# Nanobody designs against a bL25 ribosomal protein

The target was the large ribosomal subunit protein bL25 (an L25 domain-containing protein) from Actinomycetes.

Target sequence, possibly a single domain: MATHKLEAAARTGFGKGAARKLRRAERVPAVIYGPGIEPVHISLPGQETFLLLREPGVTFEISIDGADAVVVAPKQVQRDPITGFLEHVDLMPVKGE

Starting nanobody, numbered sequentially along the chain: QVQLQESGGGLEQPGGSLRLSCATSGVISSFIPIGWYRQAPGKQRELVATFIRKQGIEYADFVEGRFTISRDNAKNTVYLQMNGLRPEDTAVYYCHALGTNRKLNLYENYWGQGTQVTVSS

Predicted starting complex, target first:
Amino acid sequence: MATHKLEAAARTGFGKGAARKLRRAERVPAVIYGPGIEPVHISLPGQETFLLLREPGVTFEISIDGADAVVVAPKQVQRDPITGFLEHVDLMPVKGE
Amino acid sequence: QVQLQESGGGLEQPGGSLRLSCATSGVISSFIPIGWYRQAPGKQRELVATFIRKQGIEYADFVEGRFTISRDNAKNTVYLQMNGLRPEDTAVYYCHALGTNRKLNLYENYWGQGTQVTVSS
């Protein structure tokens, strides 16, 4: 099991224009959710996240805008069926052991 | 835990002004975003304006330059200056912040109790 650091940016906009701006900046939208917490909407660096998601069982140490990190695991990944580029990533905080 | 307390709401005429305050027991710079949402009767809660750590300030489109968010780090207080008020600005305004809990490996959302803003028609 490998854990990699990712720098995330918090998101507040969700309209069609917001998603287009993220793609132009080569960022992918993501959400962190889990039992008893409200969803946290972020963006991730697109190419770095794409490459890391090829590792089975990968986890991420996410720092949102330089804040203290939370460790998450990918729960679901949406990809463009033609290009394979990431469209959205669902993440869930891991339980530490 | 982190406490958020809004104040400054009230009744205004169209075109009037109000200044909302959000006092926090936490350090403002430690929050990922801290800012303002609103909820009108029968509507979903929506973003008004927020500071986002390292990204600066974001405003909802409907603000149209009428509102200004600001902060006083020494007082741990965030403000919303509301000018050019319209009847459609009538809502409960909430302070919101997102923090981390490193011990629990979780993010935590903090909400105030809300302050009513009413703009007569």
């Amino acid at each position: 099991m490998a854990t990699h650091k990712l720098e995330a940016a918090a998101r507040t906009g969700f309209g069609k224009g917001a998603a287009r701006k993220l793609r132009r900046a080569e960022r992918v939208p993501a959400v962190i959710y889990g039992p008893g917490i409200e969803p946290v909407h972020i963006s991730l660096p697109g190419q770095e996240t794409f490459l890391l998601l090829r590792e089975p069982g990968v986890t991420f140490e996410i720092s949102i805008d330089g804040a203290d990190a939370v460790v998450v695991a990918p729960k679901q990944v949406q990809r463009d069926p033609i290009t394979g580029f990431l469209e959205h990533v669902d993440l869930m905080p891991v339980k530490g052991e | 835990q982190v406490q958020l307390q809004e104040s400054g709401g009230g009744l205004e005429q169209p075109g009037g002004s109000l200044r909302l305050s959000c006092a926090t027991s936490g350090v403002i710079s430690s929050f990922i975003p801290i800012g303002w949402y609103r909820q009108a009767p029968g509507k979903q809660r929506e973003l008004v304006a927020t500071f986002i750590r390292k990204q600066g300030i974001e405003y909802a489109d409907f603000v149209e330059g009428r509102f200004t968010i600001s902060r006083d780090n020494a007082k741990n207080t965030v403000y919303l200056q509301m000018n050019g008020l319209r009847p459609e600005d009538t809502a409960v305004y909430y302070c919101h912040a997102l923090g981390t809990n490193r011990k629990l490996n979780l993010y935590e959302n903090y909400w105030g109790q809300g302050t009513q803003v009413t703009v007569s028609s």

All structures and binding outcomes here came from computation, and none was measured.

## Design 1

Changing the binder's isoleucine 32 to glutamine and arginine 102 to glycine made predicted binding much weaker. In the template (the best design so far, here the starting nanobody), Ile32 of CDR1 lay against target Ile64 and Ala67, and Arg102 of CDR3 against target Asp68. The variant could not be placed reliably. A polar amide may suit that nonpolar patch poorly, and glycine may loosen CDR3, but the effects were not separated. Neither edit was kept.

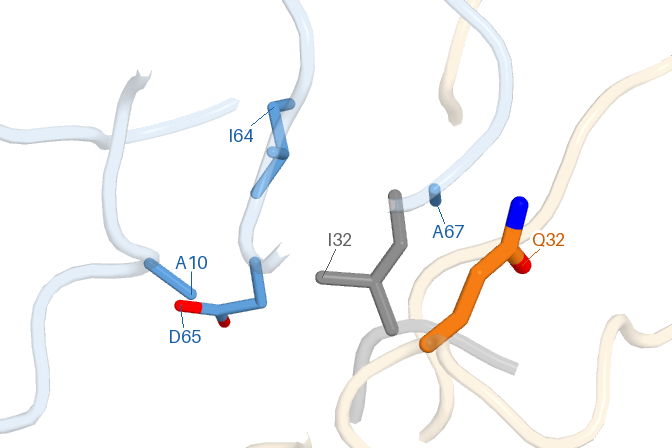
Isoleucine 32 to glutamine near target Ile64 and Ala67, with the old side chain in gray, the new one in orange and target residues in blue. Here and below, any dashes link polar atoms that lie close in one sampled model; a bond that most other predictions lack is treated as absent in the text.

## Design 2

Arginine 102 to tryptophan with tyrosine 107 to histidine — predicted call: far worse. Binder Tyr107, in CDR3, had rested on a hydrophobic patch formed by the target's Ile32, Val40, Ile64 and Val70. No dependable pose emerged. The more polar histidine may have matched this patch badly, or tryptophan may have been too bulky beside target Asp68. The template stood.

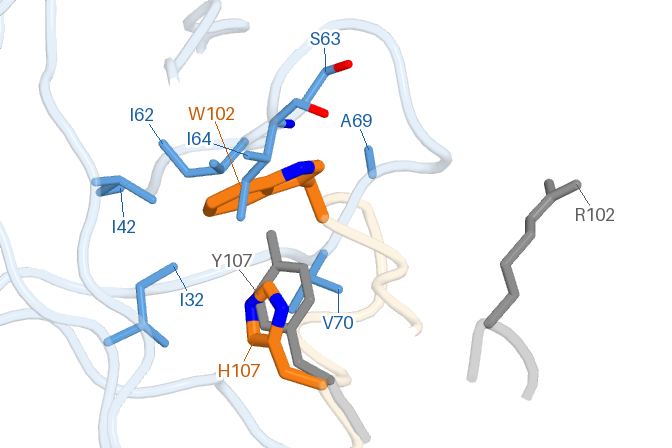
Tyrosine 107 to histidine and arginine 102 to tryptophan, overlaid on the template's pose, with target Ile32, Ile64 and Val70.

## Design 3

Modelling of arginine 102 to proline against the target placed it about level with the template. Proline touched target Asp68 as arginine had, suggesting that this contact did not require a positive charge. The edit was not carried forward.

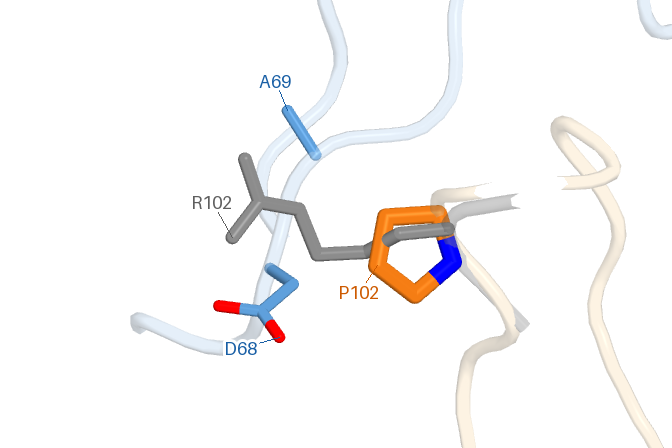
Arginine 102 to proline, with target Asp68 and Ala69.

## Design 4

The leucine 106 to isoleucine variant was predicted to be roughly affinity-preserving. At this CDR3 position, both isomers sat against target Ile37 and Pro93, so moving the branch point apparently mattered little. Leucine stayed.

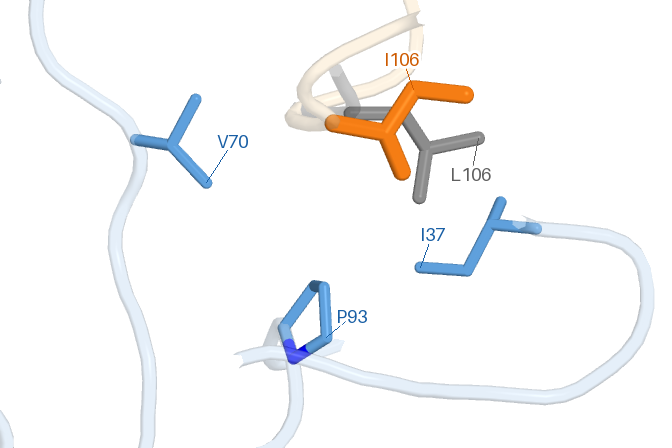
Leucine 106 to isoleucine, with target Ile37 and Pro93.

## Design 5

Status of asparagine 109 to histidine: predicted affinity improved over the template. Asn109, in CDR3, had contacted only target Glu38. Histidine kept that contact, reached Val40 and formed a hydrogen bond to the backbone of Pro39. Its ring probably helped by offering both a flat packing surface and a polar nitrogen. This design became the template.

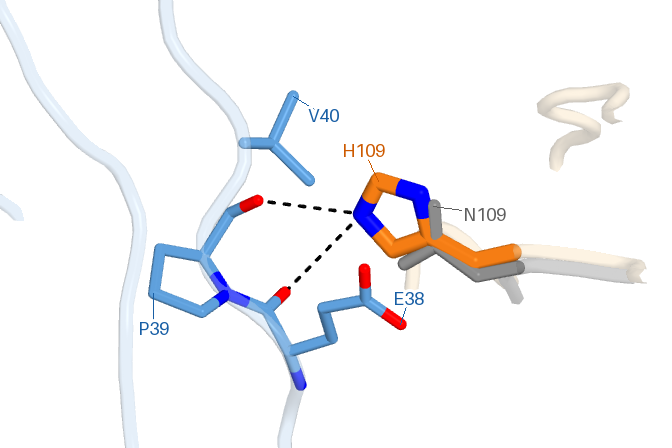
Asparagine 109 to histidine, with target Glu38, Pro39 and Val40.

## Design 6

Proline 33 to methionine together with arginine 102 to lysine made modelled binding stronger. Pro33 of CDR1 had no lasting contact with the target, whereas the longer, flexible methionine reached target Ala10. Lys102 stayed against target Asp68, and binder His109 lost its contact with target Val40. The added nonpolar contact was a plausible source of the gain, although neither edit was tested alone. Both entered the template.

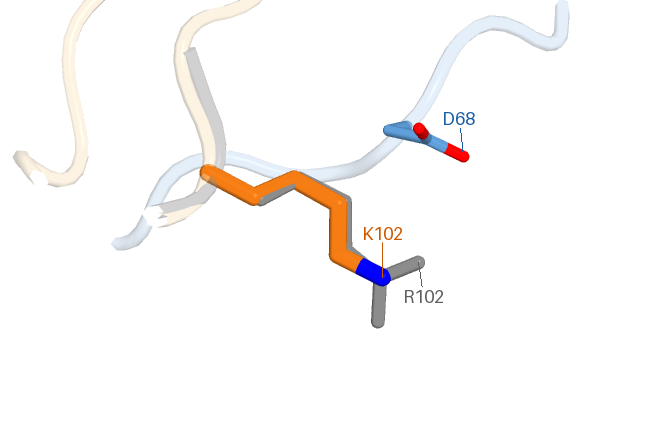
Arginine 102 to lysine, with target Asp68.

## Design 7

Lysine 54 to methionine with glutamate 58 to serine — computed call: no real difference. In CDR2, Lys54 had lain against target Asp65 and Gly66, and methionine kept only Asp65. Glu58 had merely grazed target Thr12 in this template, while the serine hydrogen-bonded to it. A small loss and a small gain may have cancelled, or neither mattered much. The template was unchanged.

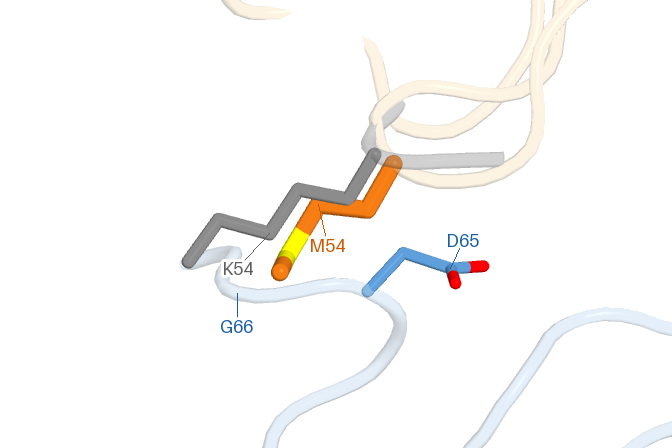
Lysine 54 to methionine, with target Asp65 and Gly66.

## Design 8

Assessment of histidine 109 to tyrosine placed it below the template in predicted binding. Tyrosine preserved the contact with target Glu38 and the hydrogen bond to the Pro39 backbone, and it also reached Val40. However, the binder's framework residue Trp111 lost its hydrogen bond to target Glu38. The larger ring may have disturbed that neighboring pair, at a cost the extra packing did not repay. Histidine stayed.

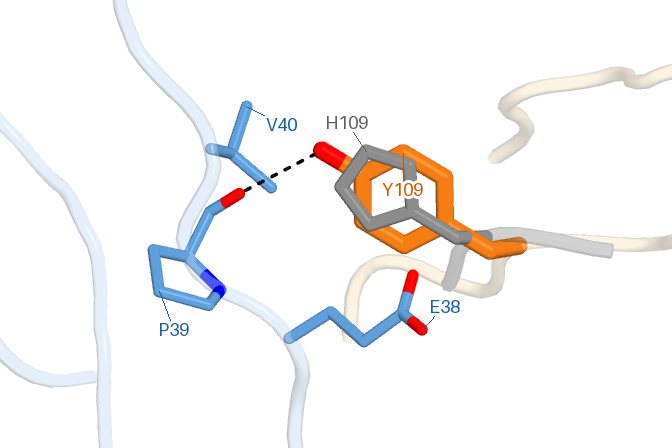
Histidine 109 to tyrosine, with target Glu38, Pro39 and Val40.

## Design 9

The variant with isoleucine 52 to aspartate and arginine 53 to lysine was predicted to be strongly affinity-lowering. In CDR2, Ile52 had only brushed target Ala10, Thr12 and Asp65. Arg53 had hydrogen-bonded to the backbone of target Asp65 and lain along Asp65, Gly66 and Ala67. The variant's position on the target was left uncertain. Aspartate may have been repelled by Asp65, or lysine may have been a poor substitute for arginine's broad guanidinium group. Both edits were dropped.

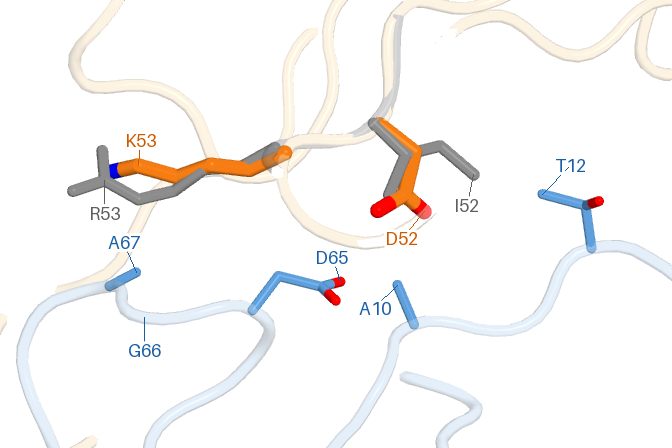
Arginine 53 to lysine and isoleucine 52 to aspartate, overlaid on the template's pose, with target Thr12, Asp65, Gly66 and Ala67.

## Design 10

Status of isoleucine 52 to threonine with glutamine 55 to lysine: computed affinity diminished versus the template. Gln55 of CDR2 had bridged two parts of the target, hydrogen-bonding to the Ala10 backbone and to Asp65. Neither new residue held a stable contact, and binder Arg53 and Lys54 both lost touch with target Gly66. An amide can donate and accept hydrogen bonds, while lysine's amine only donates, which may explain the lost bridge. Threonine's share was unresolved, and the template stood.

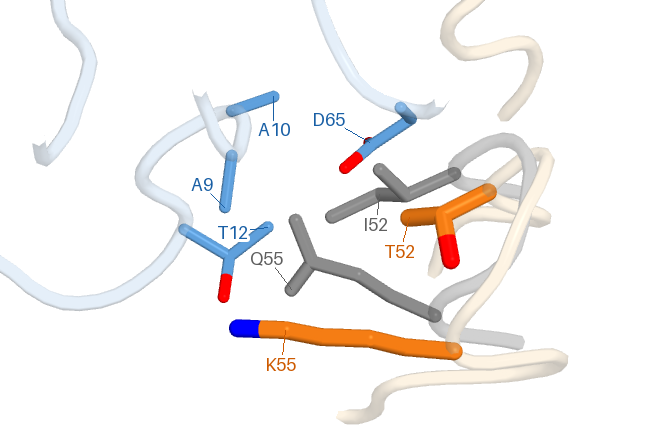
Glutamine 55 to lysine and isoleucine 52 to threonine, with target Ala10, Thr12 and Asp65.

## Design 11

Lysine 54 to phenylalanine plus histidine 109 to isoleucine made expected binding much weaker. The modelling did not settle on a trustworthy complex. Isoleucine's side chain could not hydrogen-bond to the target's Pro39 backbone, and phenylalanine brought a rigid, nonpolar ring to the position beside target Asp65 and Gly66. Either could have been responsible, and neither was kept.

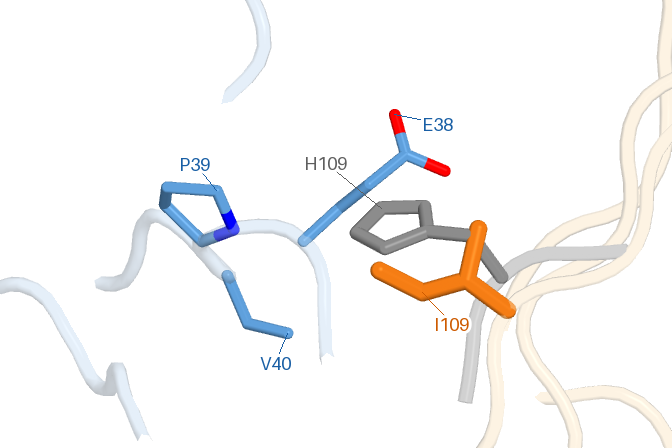
Histidine 109 to isoleucine, overlaid on the template's pose, with target Glu38, Pro39 and Val40.

## Design 12

Lysine 54 to arginine — predicted call: about the same. Both long, basic side chains lay against target Asp65 and Gly66, and the guanidinium group added no new interaction. Lysine remained in the template.

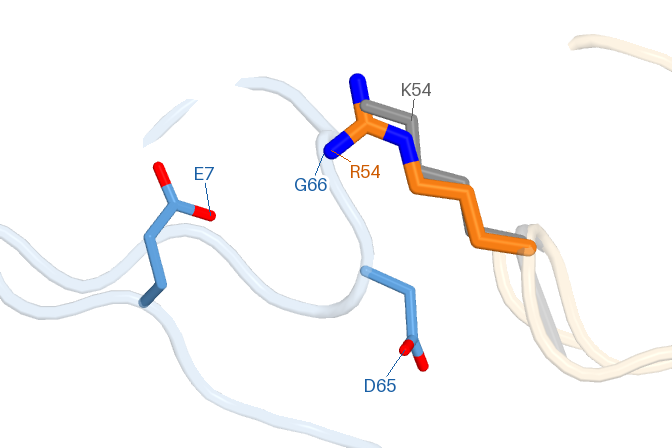
Lysine 54 to arginine, with target Glu7, Asp65 and Gly66.

## Design 13

Modelling of arginine 53 to tyrosine with asparagine 105 to histidine placed the design far below the template. Tyr53 touched only target Asp65 and lacked arginine's backbone hydrogen bond. Asn105 of CDR3 had rested against target Val70 and Val71 and hydrogen-bonded to the backbones of Val71 and Val94, whereas histidine scarcely reached Val70. Binder Lys54 also lost target Gly66, and binder Gln55 lost target Asp65.

Binder Lys102 gained a salt bridge with target Asp68, and binder Tyr107 gained hydrogen bonds to the target backbone at Ile64 and Asp68. These apparently could not make up for weakening the anchors in two loops at once. The edits were discarded.

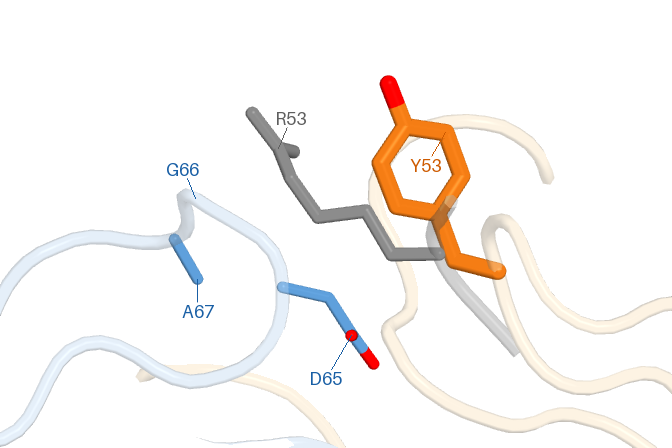
Arginine 53 to tyrosine, with target Asp65, Gly66 and Ala67.

## Design 14

The variant carrying isoleucine 32 to tryptophan and histidine 109 to phenylalanine was predicted to be sharply affinity-lowering. No credible binding arrangement was found. Tryptophan may have overfilled the space beside target Ile64 and Ala67. Phenylalanine, unlike histidine or tyrosine, had no polar group to offer the target's Pro39 backbone. The two effects could not be told apart, and the template stood.

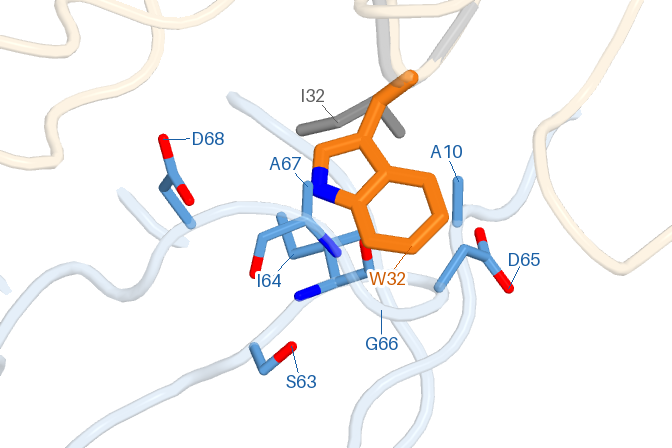
Isoleucine 32 to tryptophan, overlaid on the template's pose, with target Ala10, Ile64 and Ala67.

## Design 15

Status of leucine 106 to arginine: predicted affinity largely retained from the template. Arginine kept the contact with target Ile37 but gave up Pro93. The position may be exposed enough for the aliphatic stem to pack while the charge stays in solvent. The edit was not adopted.

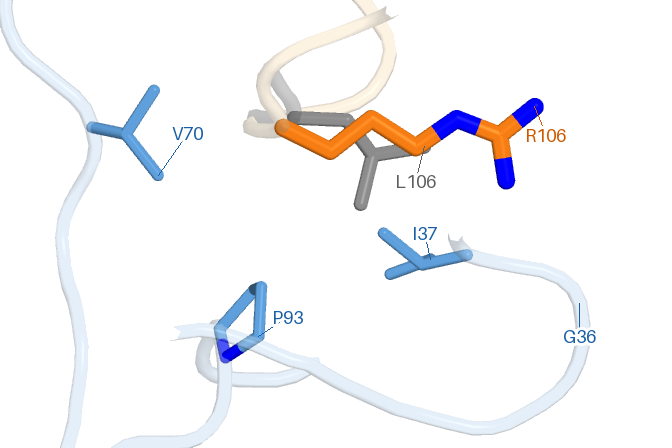
Leucine 106 to arginine, with target Ile37 and Pro93.

## Design 16

Asparagine 105 to isoleucine combined with leucine 106 to phenylalanine made computed binding weaker. Phenylalanine kept leucine's contacts with target Ile37 and Pro93. Ile105 lost the hydrogen bonds to the target's Val71 and Val94 backbones and only skimmed Ala69, Val70 and Glu97. Binder Thr100 also lost its packing and backbone hydrogen bond with target Asp68, and binder Arg53 lost target Gly66. Since position 106 had tolerated other residues, the missing amide was the likelier cause, though it was not isolated. Neither edit was kept.

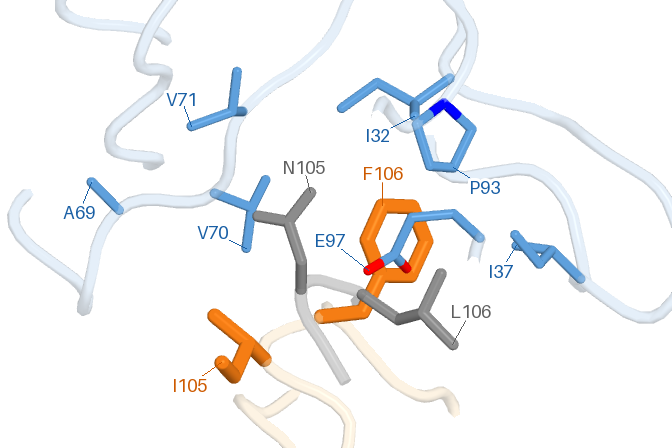
Asparagine 105 to isoleucine and leucine 106 to phenylalanine, with target Ile37, Val70, Val71 and Pro93.

## Design 17

Glycine 99 to valine with tyrosine 107 to valine — predicted call: better. In this template, Tyr107 had contacted the target's Ile32, Ile62, Ile64 and Val70 and hydrogen-bonded to the Ile62 backbone. Val107 gave up the target's Ile32 and Ile62, kept Ile64 and Val70, and picked up Val40. Position 99, also in CDR3, made no persistent target contact as either residue.

The contacts alone did not explain the gain. A compact nonpolar side chain may have seated better on the patch, or replacing glycine may have stiffened the loop. Both edits entered the template.

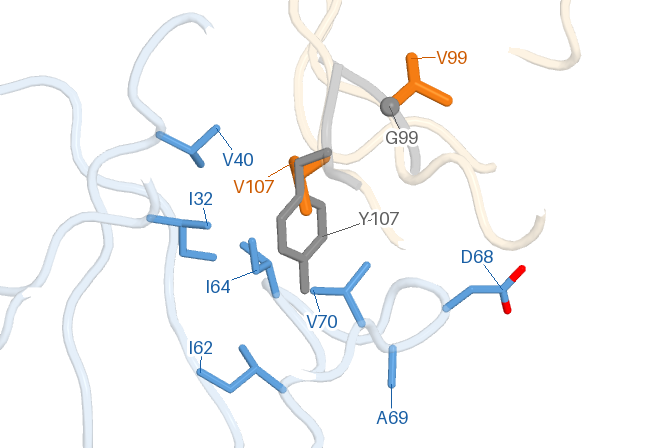
Tyrosine 107 to valine and glycine 99 to valine, with target Val40, Ile62, Ile64 and Val70.

## Design 18

Evaluation of isoleucine 32 to methionine with leucine 106 to methionine placed the design far below the template in predicted binding. Binder Met32 still touched target Ile64 and Ala67, while Met106 kept target Ile37 but lost Pro93. Binder Met33 slipped off target Ala10, and binder Glu58 no longer rested against target Thr12. Losing Pro93 had been tolerated in design 15, so one inference was that the branched Ile32 helped position its neighbors. The paired edits left this unproven, and both were dropped.

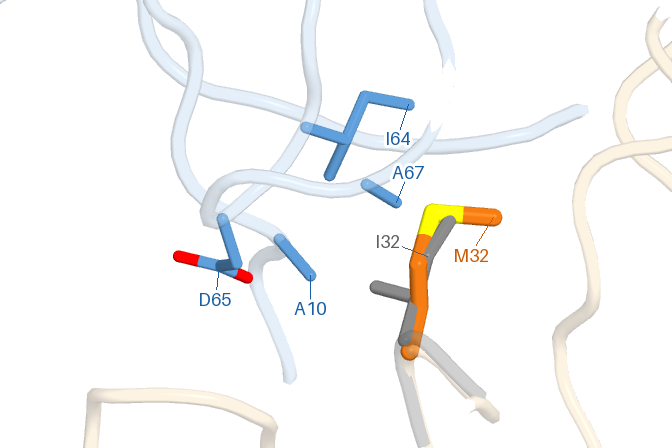
Isoleucine 32 to methionine, with target Ala10, Ile64 and Ala67.

## The final design

Design 17 was the best overall, with a confidently modelled interface and far better predicted binding than the starting nanobody. It carried proline 33 to methionine, glycine 99 to valine, arginine 102 to lysine, tyrosine 107 to valine and asparagine 109 to histidine.

Final sequence: QVQLQESGGGLEQPGGSLRLSCATSGVISSFIMIGWYRQAPGKQRELVATFIRKQGIEYADFVEGRFTISRDNAKNTVYLQMNGLRPEDTAVYYCHALVTNKKLNLVEHYWGQGTQVTVSS

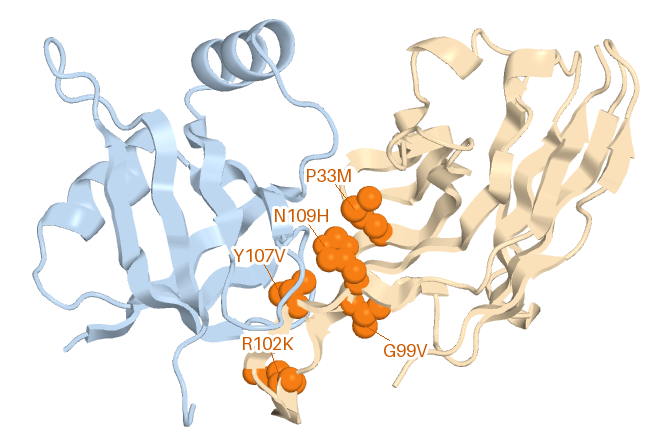
The whole final complex, with the target in pale blue, the binder in pale orange and side chains that differ from the start as orange spheres.

## What the target wants from a binder

The predictions favored compact hydrophobic side chains over the target's nonpolar strand residues: binder Val107 against Val40, Ile64 and Val70, Leu98 against Val40, and Ile32 against Ile64 and the adjoining loop's Ala67. Binder Met33 extended this surface to target Ala10 and Thr12. Val99 accompanied a gain without steadily touching the target.

Around that core, they favored polar side chains able to reach the target's backbone. Binder Arg53 bonded to Asp65 and Gly66, Gln55 to Ala10, Asn105 to Val71 and Val94, and His109 to Pro39. Hydrogen bonds from binder Thr100 to target Asp68, Gln55 to Asp65, Glu58 to Thr12 and Trp111 to Glu38 completed the rim. Binder positions 54, 58, 102 and 106 accepted some substitutions with little predicted change.

The predictions disfavored tyrosine at binder position 109, and designs with a purely nonpolar residue there fared poorly. So did every design that replaced binder Ile32, Ile52, Arg53, Gln55 or Asn105. Apart from the tyrosine, these warnings came from paired edits, so they mark positions to treat with caution without proving any one residue essential.